# Mutating a nanobody against Arabidopsis TCHQD

The target is glutathione S-transferase TCHQD from Arabidopsis thaliana.

Target sequence: MQLYHHPYSIDSQRVRLALEEKGIDYTSYHVNPITGKHMDPSFFRMNPNAKLPVFRNGSHIILDTIEIIEYLERIAEVSSGIEDATFNREVVEWMRKIREWESKLFTLAHIPDNRRLYVSKFLRMVVIARMAESPDLASAYHRKLREAYDTEDKLKDPGALRRSKDHLLRLLDEVETKLEGTTYLAGNEFSMADVMLIPVLARLSLLDLEEEYISSRKNLAEYWALVRRRPSYKKVIGRYFNGWRKYATLVKTWMFVRVRSLLRKY

Starting nanobody, numbered sequentially: QVQLQESGGGLVQPGGSLRLSCAASGFTFSSYAMSWVRQAPGEGREWVSSISGSGGSTYYADSVKGRFTIARDNVKNTLYLLMDSLKSDDTAVYYCARDYRYSGSYREYFDYWGQGTQVTVSS

All structures and binding outcomes here are computed, and none has been measured.

## Candidate 1: p.Ser31Arg + p.Arg107Asp

Under p.Ser31Arg + p.Arg107Asp, the interface is predicted to become weaker. The mutations add a positive charge to CDR1 and reverse one in CDR3. Neither this candidate nor the starting nanobody docks convincingly, so contacts cannot explain the drop. The starting sequence remains the parent.

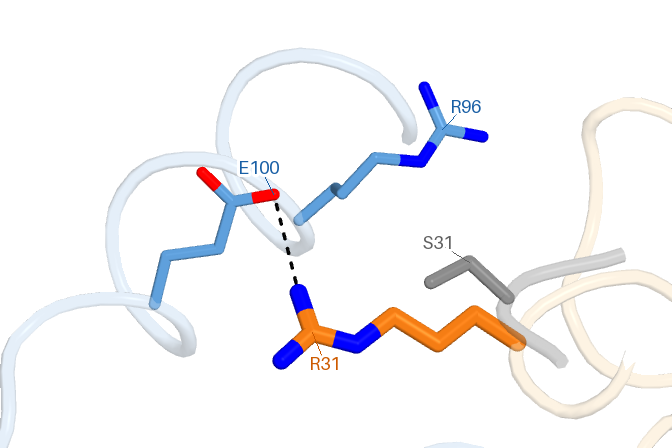
Close-up of p.Ser31Arg, with the old side chain gray, the new one orange, and target Arg96 and Glu100 blue. Dashes in these pictures mark polar contacts in a single prediction; the text counts only contacts that most of the models share.

## Candidate 2: p.Tyr100Trp + p.Arg107Asp

The p.Tyr100Trp + p.Arg107Asp form performs better than the parent in the model. A credible pose appears, with Trp100 in CDR3 lying against target Asn88, Arg89 and Val92 and making a backbone hydrogen bond to Arg96. Binder Asp107 finds no steady partner, so the broad indole ring is the likelier contributor. Both mutations carry forward.

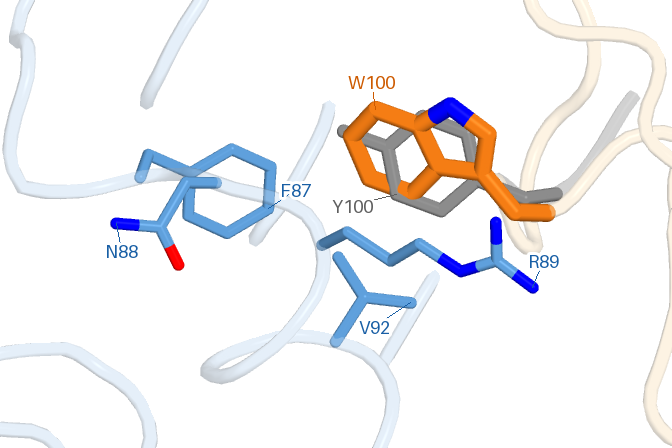
The p.Tyr100Trp site with target Phe87, Asn88, Arg89 and Val92.

## Candidate 3: p.Trp100Tyr + p.Tyr106Trp

The predicted affinity with p.Trp100Tyr + p.Tyr106Trp trails the parent's by a wide margin. The pose becomes uncertain again. Enlarging CDR3 residue 106, which had no stable contact, apparently cannot make up for a smaller ring against target Asn88, Arg89 and Val92.

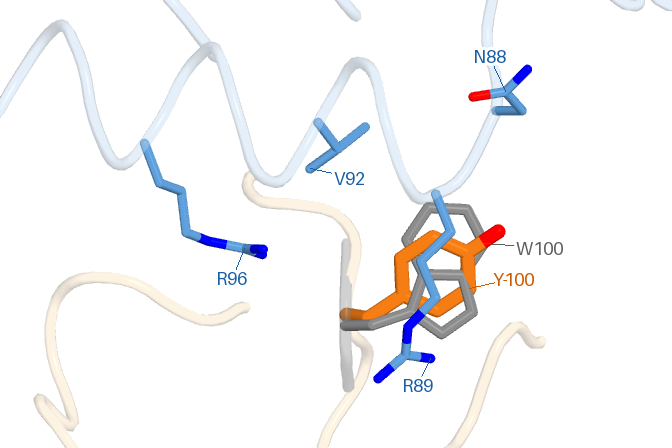
The p.Trp100Tyr site with target Asn88, Arg89, Val92 and Arg96.

## Candidate 4: p.Tyr32Trp + p.Trp100Glu

The model estimates that p.Tyr32Trp + p.Trp100Glu greatly diminishes binding. Both original residues, including Tyr32 in CDR1, contact target Arg96, and no reliable pose survives their replacement. Glutamate might seem suited to the target's nearby arginines, but it lacks an aromatic surface to cover Val92. Either mutation could be responsible.

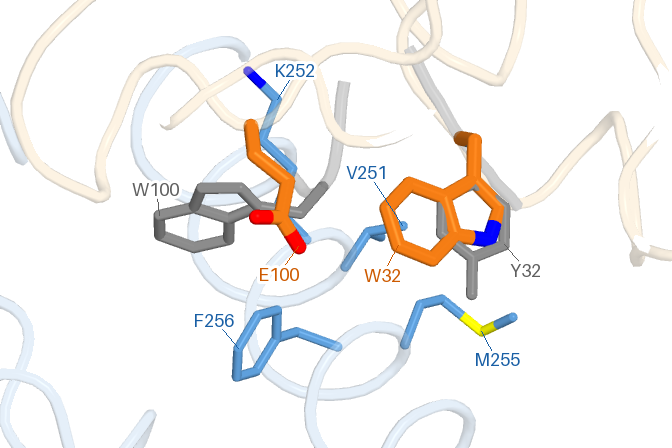
The p.Tyr32Trp + p.Trp100Glu pose with the parent overlaid, showing target Val251, Lys252, Met255 and Phe256.

## Candidate 5: p.Trp100Tyr + p.Asp107Lys + p.Glu108Pro

The short version for p.Trp100Tyr + p.Asp107Lys + p.Glu108Pro: much worse predicted binding. The nanobody can no longer be placed with confidence. Of these three CDR3 residues, only Trp100 consistently touches the target in the parent, making its loss the main suspect, although proline could also distort the loop.

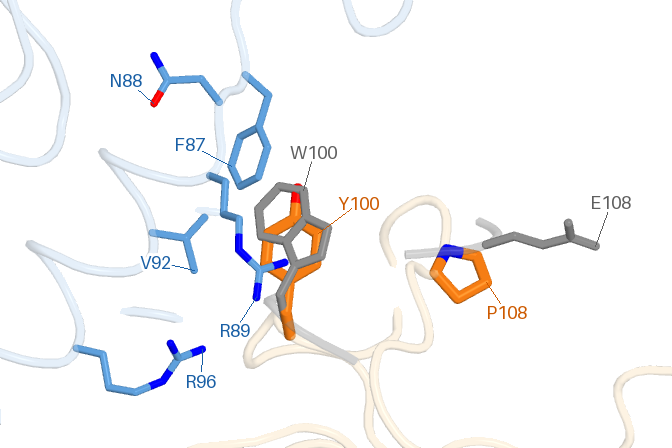
The p.Trp100Tyr + p.Glu108Pro sites with target Phe87, Asn88, Arg89, Val92 and Arg96.

## Candidate 6: p.Trp100Tyr + p.Ser103Thr

Under p.Trp100Tyr + p.Ser103Thr, the interface is expected to become far weaker. The parent's Ser103, in CDR3, sits against target Glu67 and Glu70 and hydrogen bonds to the latter. Threonine's extra methyl might crowd that spot, but with Trp100 also gone and no trustworthy pose, the effects cannot be separated.

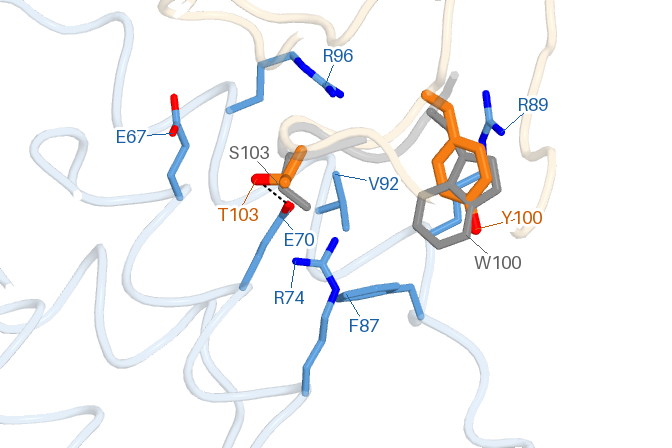
The p.Trp100Tyr + p.Ser103Thr sites with target residues including Glu67, Glu70, Arg89 and Val92.

## Candidate 7: p.Gly53Ser + p.Trp100Tyr

Against the target, the p.Gly53Ser + p.Trp100Tyr form is predicted to perform far worse than the parent. Gly53 in CDR2 has no steady contact to lose, yet the docking becomes unreliable. Every candidate that removes Trp100 from this parent behaves this way, suggesting that the indole anchors the pose.

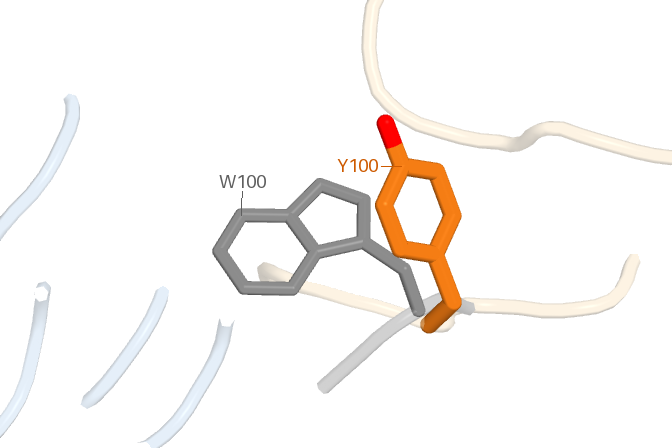
The p.Trp100Tyr site with the parent overlaid on the new pose and no target residue close enough to draw.

## Candidate 8: p.Ser35Asn + p.Gly53Ser + p.Ser105Trp + p.Asp107Lys

The computed affinity with p.Ser35Asn + p.Gly53Ser + p.Ser105Trp + p.Asp107Lys far exceeds the parent's. Binder Ser53 now hydrogen bonds to target Glu67. In CDR3, Trp105 rests against target Arg74, which serine only grazed, and Lys107 forms salt bridges with target Glu77 and Glu83, an acidic pair ill suited to aspartate. Residue 35 in CDR1 still makes no steady contact.

Their neighbors adjust too. Binder Tyr102 gains packing against target Val92 and Arg96, and binder Tyr106 against Arg74. Binder Arg101 loses its salt bridge to target Glu70 and its contact with Phe87, but escapes the like charge of Arg74. No single mutation can claim the gain, and all four enter the new parent.

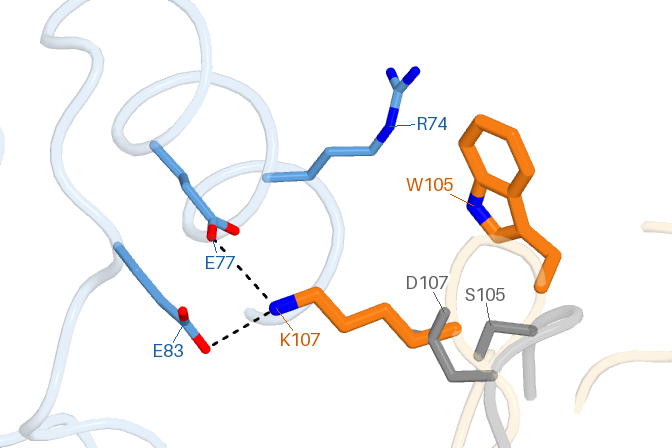
The p.Ser105Trp + p.Asp107Lys sites with target Arg74, Glu77 and Glu83.

## Candidate 9: p.Ser57Thr + p.Trp105Tyr + p.Tyr106Trp

The model estimates that p.Ser57Thr + p.Trp105Tyr + p.Tyr106Trp leaves binding about the same. Both swapped rings still lie against target Arg74, suggesting that either aromatic can serve there. Binder residue 57 loses a glancing contact with target Glu67, and Ser52 its packing there, while binder Tyr59 and Ser103 gain hydrogen bonds. The parent stays.

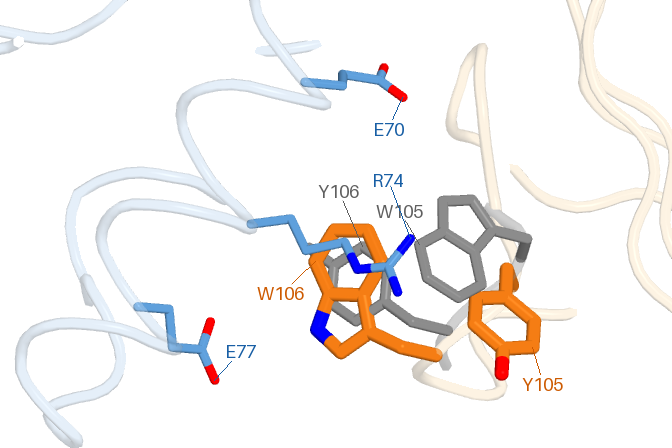
The p.Trp105Tyr + p.Tyr106Trp sites with target Glu70, Arg74 and Glu77.

## Candidate 10: p.Tyr32Asp + p.Ser54Arg + p.Tyr102Glu

For p.Tyr32Asp + p.Ser54Arg + p.Tyr102Glu, the prediction in brief: much worse binding. In the parent, Tyr32 engages target Arg96, Ser54 hydrogen bonds to target Glu67, and Tyr102 covers target Ile66, Val92 and Arg96. The new charges look complementary, yet no dependable pose remains. Charge probably cannot replace the fit of those rings and that small hydroxyl.

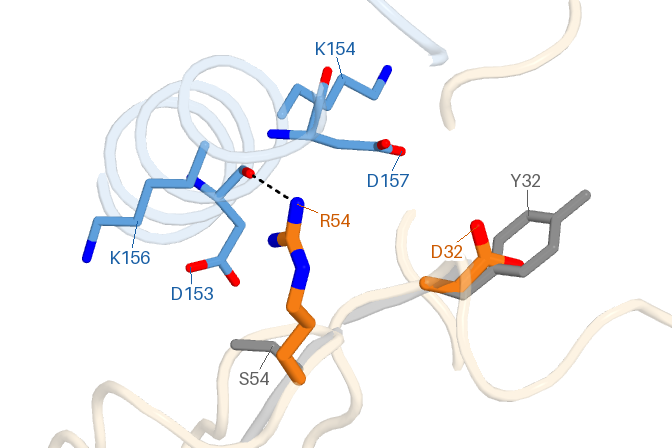
The p.Tyr32Asp + p.Ser54Arg sites with the parent overlaid on the new pose, showing target Asp153, Lys154, Lys156 and Asp157.

## Candidate 11: p.Trp100Tyr + p.Glu108Pro + p.Tyr112Ser

Under p.Trp100Tyr + p.Glu108Pro + p.Tyr112Ser, the modelled interface becomes much weaker. This time the pose holds, with Tyr100 keeping the contacts to target Arg89, Val92 and Arg96 but losing Asn88. Binder residues 108 and 112 have no steady partners before or after, yet both Lys107 salt bridges disappear, perhaps because CDR3 changes shape.

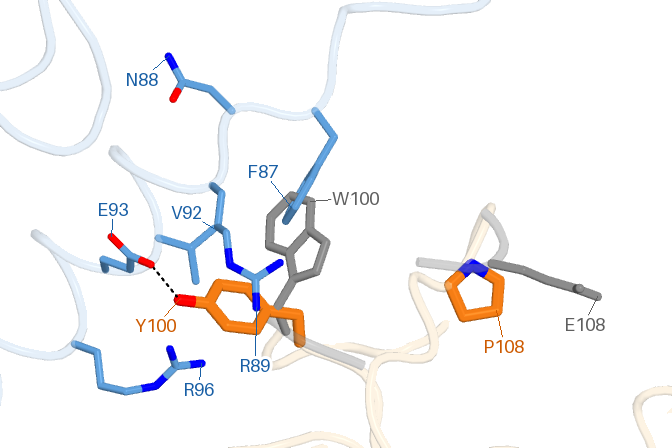
The p.Trp100Tyr + p.Glu108Pro sites with target residues including Asn88, Arg89, Val92 and Arg96.

## Candidate 12: p.Asn35Ser + p.Glu108Pro + p.Tyr112Ser

The p.Asn35Ser + p.Glu108Pro + p.Tyr112Ser form performs far worse than the parent in the model. None of these positions steadily touches the target in either form. At target Glu70, binder Arg101 loses packing and Ser103 gains a hydrogen bond, which hardly explains the drop. Since Trp100 is intact, disturbed loop support is a plausible cause.

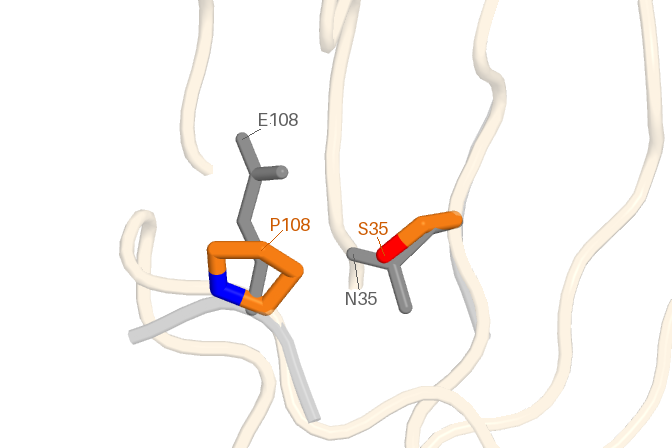
The p.Asn35Ser + p.Glu108Pro sites, with no target residue near enough to show.

## Candidate 13: p.Asn35His + p.Tyr106Trp + p.Tyr109Glu

The predicted affinity with p.Asn35His + p.Tyr106Trp + p.Tyr109Glu exceeds the parent's. Where binder Tyr106 met only target Arg74, Trp106 spans Glu70, Arg74 and Phe87 and hydrogen bonds to Glu77. Binder His35 has no steady contact, and residue 109 now brushes target Arg89 instead of Glu83.

Binder Tyr102 and Ser103 gain hydrogen bonds to target Arg96 and Glu70, respectively. Binder Arg98 no longer sits close to the like charge of target Arg89, although the Lys107 salt bridges are lost. The wider indole contact probably helps, but Trp106 also appears in candidate 9 without a net gain, so context seems to matter. All three mutations carry forward.

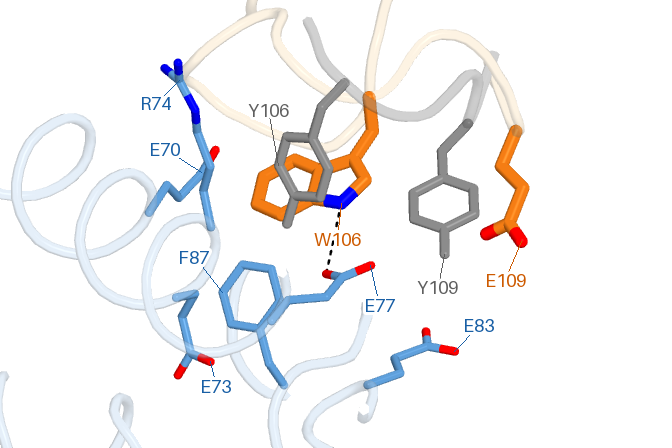
The p.Tyr106Trp + p.Tyr109Glu sites with target residues including Glu70, Arg74, Glu77 and Phe87.

## Candidate 14: p.Ser52Tyr + p.Ser54Arg + p.Trp106Lys

The model estimates that p.Ser52Tyr + p.Ser54Arg + p.Trp106Lys sharply diminishes binding. Lys106 trades the indole's packing for salt bridges to target Glu77 and Glu83. In CDR2, Tyr52 stays against target Glu67 and reaches Asp64, but residues 53 and 54 lose their hydrogen bonds to Glu67 while Ser57 gains one. Binder Arg54 also lands near target Arg99. Lost packing, lost bonds and repulsion may all contribute.

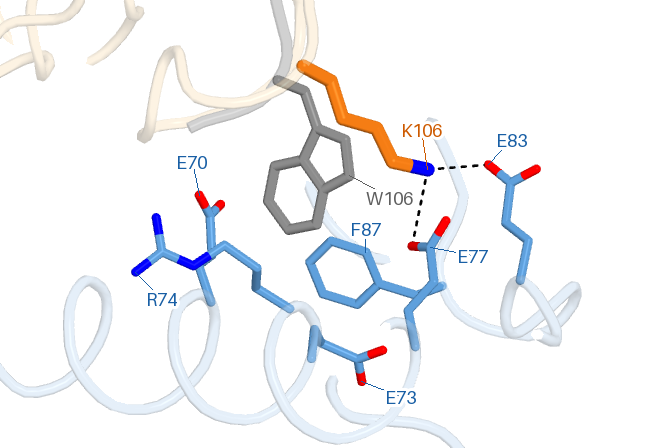
The p.Trp106Lys site with target residues including Arg74, Glu77, Glu83 and Phe87.

## The final design and what the target favors

Candidate 13 is the best overall, with a confidently modelled interface and far better predicted binding than the start. It carries p.Ser35His + p.Gly53Ser + p.Tyr100Trp + p.Ser105Trp + p.Tyr106Trp + p.Arg107Lys + p.Tyr109Glu.

Final sequence: QVQLQESGGGLVQPGGSLRLSCAASGFTFSSYAMHWVRQAPGEGREWVSSISSSGGSTYYADSVKGRFTIARDNVKNTLYLLMDSLKSDDTAVYYCARDWRYSGWWKEEFDYWGQGTQVTVSS

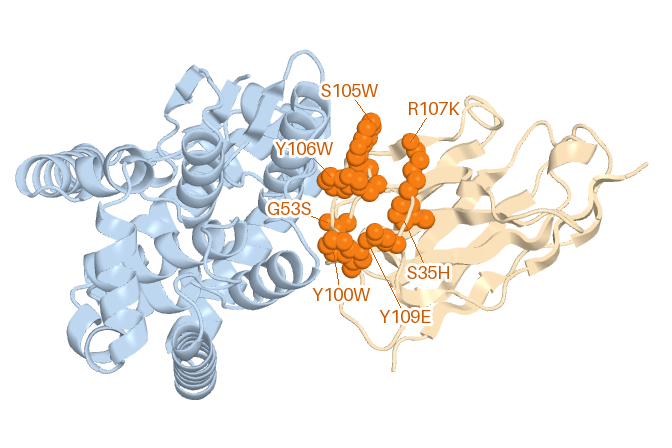
The final complex, with the target pale blue, the binder pale orange and the mutated side chains as orange spheres.

The predictions favor an aromatic CDR3: Trp100 against target Asn88, Arg89 and Val92, Tyr102 over target Ile66, Val92 and Arg96, and rings at 105 and 106 around target Arg74. Small hydrogen bond donors suit the target's glutamates, with binder serines 52 to 54 at Glu67 and Ser103 at Glu70. Binder Ser31 and Tyr32 add contacts to target Arg96, and binder Asp111 pairs with target Arg89.

They disfavor combinations that replace Trp100, exchange interface rings or Ser54 for charged residues, or pair Pro108 with Ser112. Although this target surface is highly charged, the model appears to prefer aromatic packing and well placed hydroxyls to extra salt bridges.